Mutational analysis of a nanobody against an AlpA family phage regulatory protein

The target, an AlpA family phage regulatory protein from Rhodobacterales, had the sequence: MPEHYLADVQPAARYGVHRSTPWRWTKTDPTFPQPIILSPGCTRWKLSDIEAWEEQKAAPVGRETALRSSR

The starting binder, a nanobody of 122 residues, had the sequence: DVQLVESGGGSVQAGGSLRLSCAASGRTASIINLAWFRQAPGKEREFVVAIMRYTRRTSYADSVKGRFTISVDNAKDTVYLQMNSLKPEDTAVYYCAAAALDAEYGDAEEYWGLGTQVTVSS

Folding the sequences together gives this model.
């Protein structure tokens, strides 16, 4: 499958957040995927990185240890 | 916030089938994963199945593989559990659960329904 690259509005719409939020998460969440500069003024997230990240984030529902204590 | 409401529980004979539903409401766009857990009296809550909302990847507990099927209807924000070939060991309260992203920090928060009783008699 070809790789898909997402502009900020796409992960924002995906998660129901403001378009500035993915940029903030890049700075505040060490696990959030870093975007890739494709050209001047064109910085995008790889869809495959977004999908892998949401897998990790979903683990707390079926795994109690990741966020319950000082983890 | 997210609210989850289960329905479809009941009593059936061994070998029978039931279909559970879990309707989500509130900030449902923030949900990335939905799951079913179950708890029999005197036992710890155990994982049954989960589905990733967008990729549709599923994960089943070994005890239910081949008998239970999860599906999601994103337009209705509803997840379903089709339970076939039911056994007395499947008797439990079934809980719907979801992982939803906090908008500020992107942390996953857990949300749970109140549960629906499933009773399988021999």

The site was largely helical, comprising target residues R14 and Y15, R24 and W25, and the stretch from E51 to V61. In the starting model, the binder's CDR1 lay against Y15 and A58, CDR2 reached R14 and the acidic E51, E54 and E55, and CDR3 extended from R24 and W25 to K57 and V61. Residues were numbered sequentially along each chain, without an antibody numbering scheme. All structures and binding effects were computed, and none was measured experimentally. Each trial introduced one binder mutation into the best design so far, termed the reference.

1. D102P, in CDR3, weakened the modelled interaction. The aspartate had only grazed the target's W25, yet the proline variant could not be placed on the target with confidence. Since little direct contact was at stake, proline's restricted backbone may have disturbed the shape of the loop.

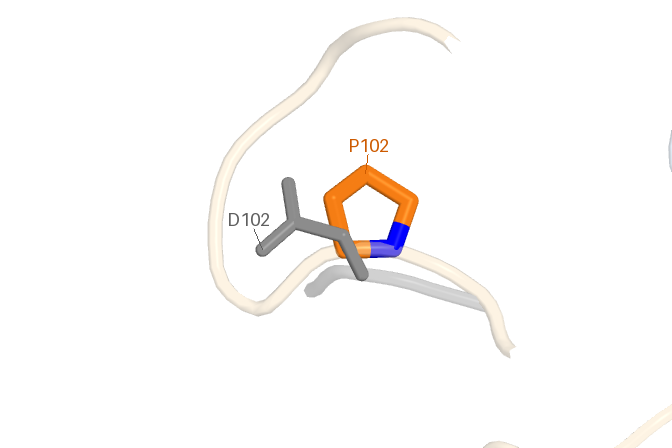
The D102P mutation, with no target residue near enough to draw; close-ups show the old side chain in gray, the new one in orange and target residues in blue. Throughout, dashed lines are the polar contacts of just the one model drawn; the text goes by what most predictions agree on, which may be fewer bonds.

2. With I32T, in CDR1, the modelled interaction became weaker. The isoleucine had rested against the target's Y15, E54, K57 and A58, whereas no reliable binding arrangement emerged for threonine. Although also branched, threonine is smaller and more polar, and probably suited the tyrosine ring and neighbouring aliphatic carbons less well.

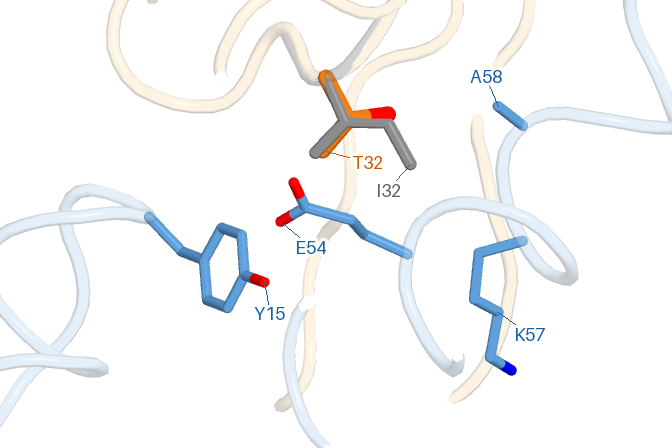
I32T, superimposed on the reference pose, with target residues Y15, E54, K57 and A58.

3. The CDR3 mutation D107N left the modelled interaction essentially unchanged, and the starting design remained the reference. A salt bridge to the target's K57 gave way to marginal contact with the neutral amide. The charge pair therefore appeared to contribute little, as is common where water competes for both partners.

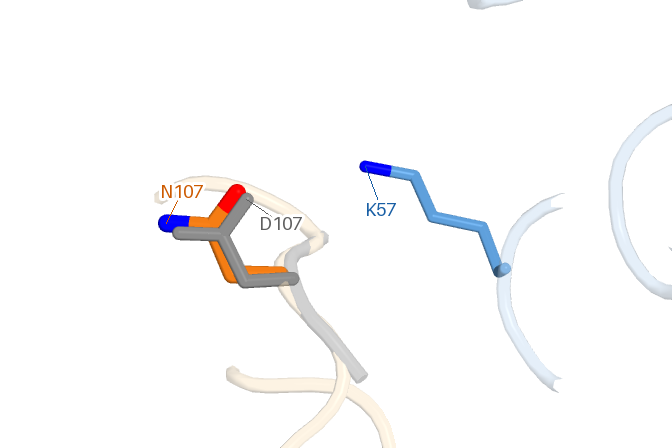
D107N beside target residue K57.

4. I32R, in CDR1, gave a weaker modelled interaction. Isoleucine's contacts with the target's Y15, E54, K57 and A58 had no dependable counterpart, because the variant's placement was uncertain. Arginine might in principle have paired with E54, but this result and that of threonine suggested a preference for a compact, nonpolar side chain.

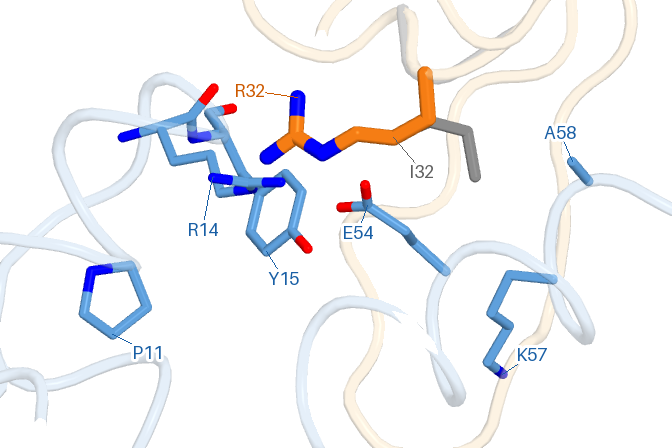
I32R, superimposed on the reference pose, among target residues including R14, Y15, E54, K57 and A58.

5. N33V, in CDR1, made the modelled interaction much stronger, and the variant became the reference. Asparagine had contacted the target's A58; valine kept that contact and also reached V61, as did the binder's A35. Neither target side chain can hydrogen-bond to an amide, so the gain plausibly came from matching a hydrophobic surface with a hydrophobic residue.

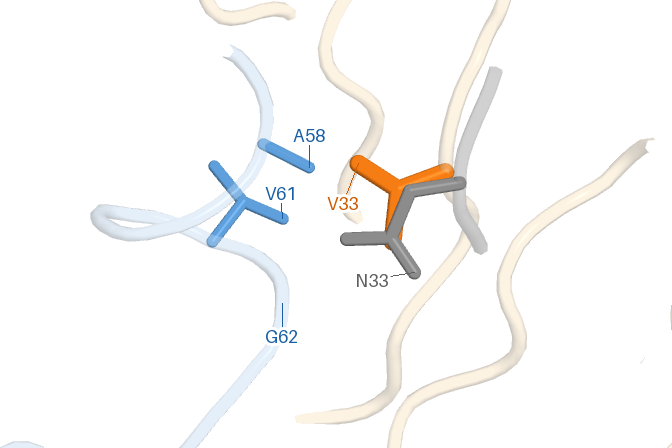
N33V with target residues A58, V61 and G62.

6. The modelled interaction grew stronger with Y54M, in CDR2, which was carried forward alongside N33V. Tyrosine had lain against the target's R14 and Y15 and hydrogen-bonded to the R14 backbone. Methionine retained only the packing against R14, but the binder's R53 now bonded to that backbone, while a backbone hydrogen bond from binder E104 to target W25 disappeared. The flexible methionine may have let CDR2 settle more favourably, although this mixture of gains and losses did not clearly explain the result.

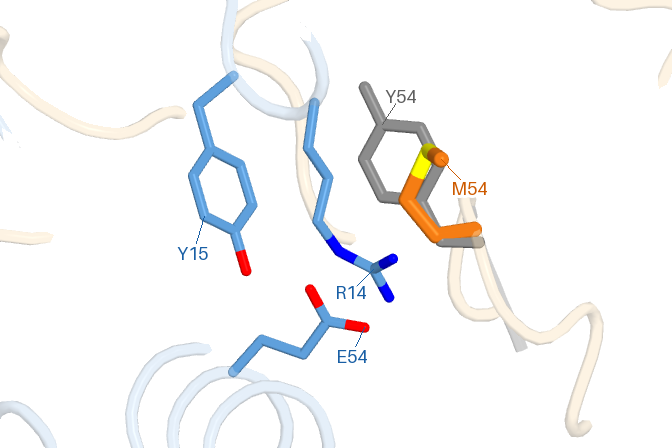
Y54M with target residues R14, Y15 and E54.

7. L101N, in CDR3, greatly weakened the modelled interaction. Leucine had nestled among the target's Y15, W25, W53 and K57, and with asparagine the complex was no longer predicted with confidence. The two residues are similar in shape, which suggested that this aromatic-lined pocket was poorly suited to a polar amide.

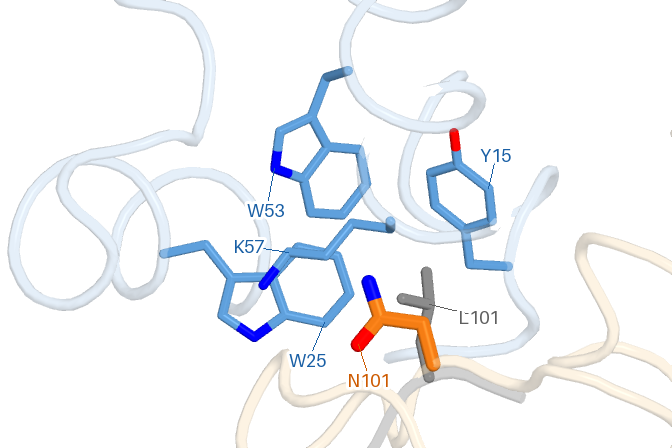
L101N, superimposed on the reference pose, with target residues Y15, W25, W53 and K57.

8. A much weaker modelled interaction resulted from L101F, in CDR3. Phenylalanine preserved the hydrophobicity that leucine had offered the target's Y15, W25, W53 and K57, but yielded no trustworthy binding geometry. Nonpolar character alone thus seemed insufficient, and the larger, flat ring may not have fitted the space.

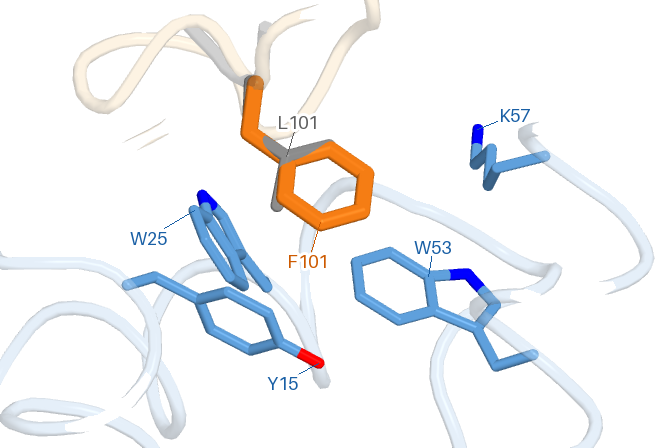
L101F among target residues Y15, W25, W53 and K57.

9. S59G, in CDR2, made the modelled interaction weaker. Serine had been at the fringe of the target's G62 and R63, whereas glycine only brushed S70. Elsewhere, the binder's framework residue F47 lost contact with G62 and R63, and its A50 with G62. Serine may therefore have acted indirectly, helping to hold this face of the nanobody against the target.

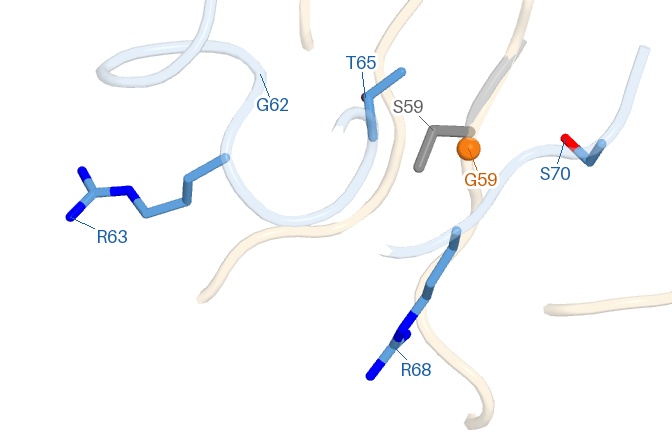
S59G with target residues G62, R63, T65, R68 and S70.

10. Under M52Y, in CDR2, the modelled interaction became far weaker. Methionine had lain along the target's E54, E55 and A58; tyrosine kept the latter two but exchanged E54 for G62. A flexible chain could presumably follow the helix surface more closely than a bulky ring, although this modest shift in contacts did not account for so large an effect.

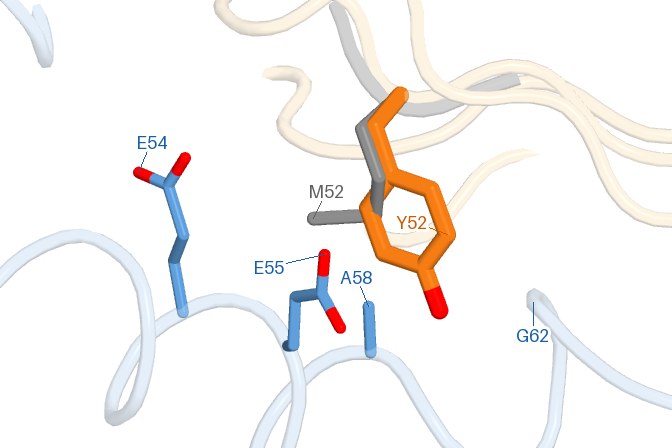
M52Y with target residues E54, E55, A58 and G62.

11. Y105N, in CDR3, made no appreciable difference to the modelled interaction and was not adopted. Both side chains made only glancing contact with the target's W25 and D29. The aromatic ring was apparently dispensable at this peripheral position.

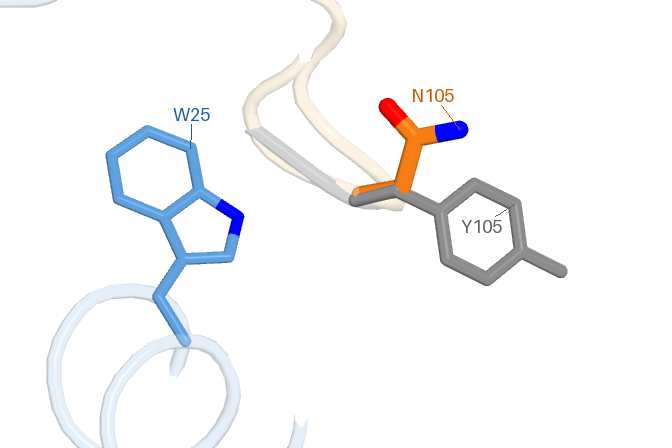
Y105N near target residue W25.

12. The CDR2 mutation S59I led to a weaker modelled interaction. Of serine's faint contacts with the target's G62 and R63, isoleucine retained only the first, and the binder's R57 ceased to pack against target E55. With both glycine and isoleucine disfavoured, a small polar residue seemed best suited to preserving the neighbouring contacts.

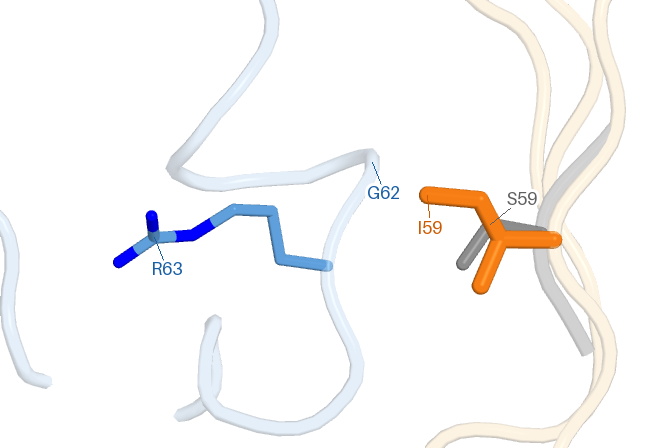
S59I with target residues G62 and R63.

13. After E110W, in CDR3, the modelled interaction was weaker. Tryptophan contacted the target's V61 as glutamate had, and the binder's S30 gained a hydrogen bond to the backbone of target Y15. However, binder V33 parted from V61, and F47 from G62 and R63. The large indole may have shifted the nanobody, sacrificing established packing around V61.

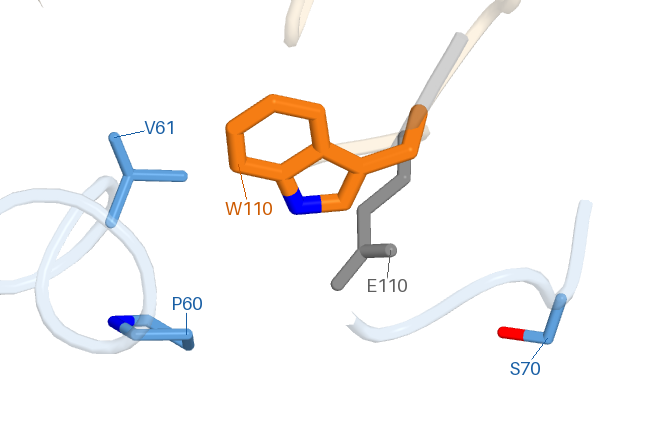
E110W with target residues P60, V61 and S70.

14. L101Y, in CDR3, left the modelled interaction much weaker. In place of leucine's seat among the target's Y15, W25, W53 and K57, the prediction offered only an uncertain arrangement. Tyrosine combines the bulk of phenylalanine with a polar group, and its result supported the inference that the pocket required both aliphatic shape and nonpolar character.

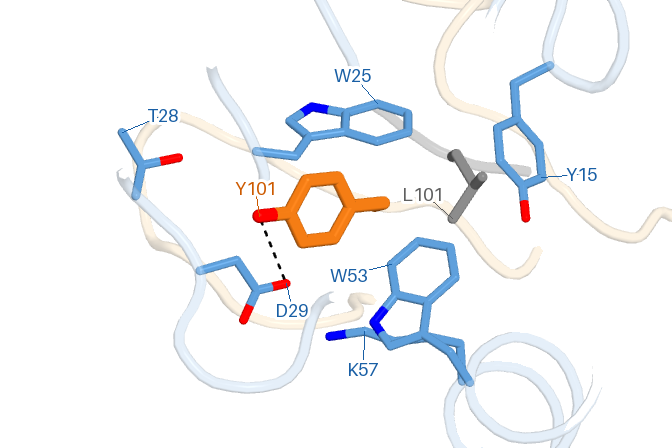
L101Y among target residues including Y15, W25, W53 and K57.

15. Introducing D102W into CDR3 weakened the modelled interaction. Tryptophan, like aspartate, scarcely reached the target's W25, although the binder's A103 gained contact with target V17. The contacts did not explain the decline. Taken with proline, the result suggested that aspartate helped maintain the loop beside L101.

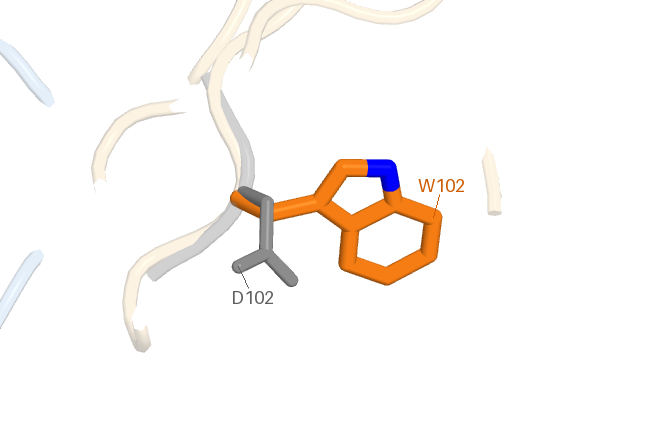
D102W, with no target residue near enough to draw.

16. The modelled interaction became weaker with T55N, in CDR2. Threonine had sat against the target's E51, whereas asparagine made only slight contact. Threonine's branched side chain, with its methyl group, probably fitted the glutamate's carbon chain more closely.

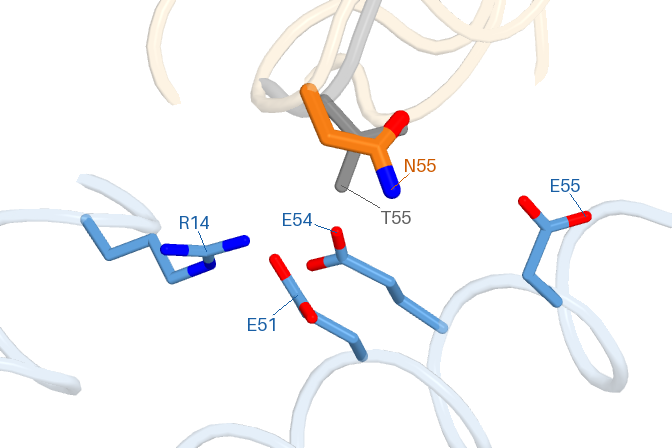
T55N with target residues R14, E51, E54 and E55.

The best design overall combined N33V and Y54M. Its interface was predicted with confidence, and its modelled interaction was much stronger than that of the starting design.

Its sequence was: DVQLVESGGGSVQAGGSLRLSCAASGRTASIIVLAWFRQAPGKEREFVVAIMRMTRRTSYADSVKGRFTISVDNAKDTVYLQMNSLKPEDTAVYYCAAAALDAEYGDAEEYWGLGTQVTVSS

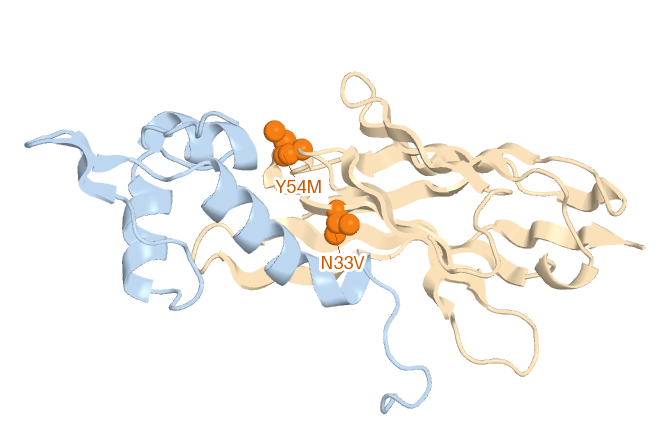
The whole final complex, with the target in pale blue, the binder in pale orange and the side chains that differ from the start as orange spheres.

Taken together, the predictions favoured a binder that met this target with closely fitting nonpolar side chains of moderate size. The pocket formed by target Y15, W25, W53 and K57 called for leucine at binder position 101, and the adjoining surface at Y15 and A58 for isoleucine at 32. Target A58 and V61 favoured valine over asparagine at 33. In CDR2, methionine was preferred to tyrosine both at 52, along target E54, E55 and A58, and at 54, against R14, while threonine at 55 suited E51. Backbone hydrogen bonds from CDR3 to target R24, W25 and K57, and the salt bridge from binder R57 to target E55, completed the model but were not tested directly.

The predictions argued against polar replacements at binder positions 32 and 101 and against aromatic bulk at 52, 101, 102 and 110. They also favoured retaining S59 and D102, despite how little either touched the target. Positions 105 and 107 each tolerated asparagine, making them the most plausible places for further variation.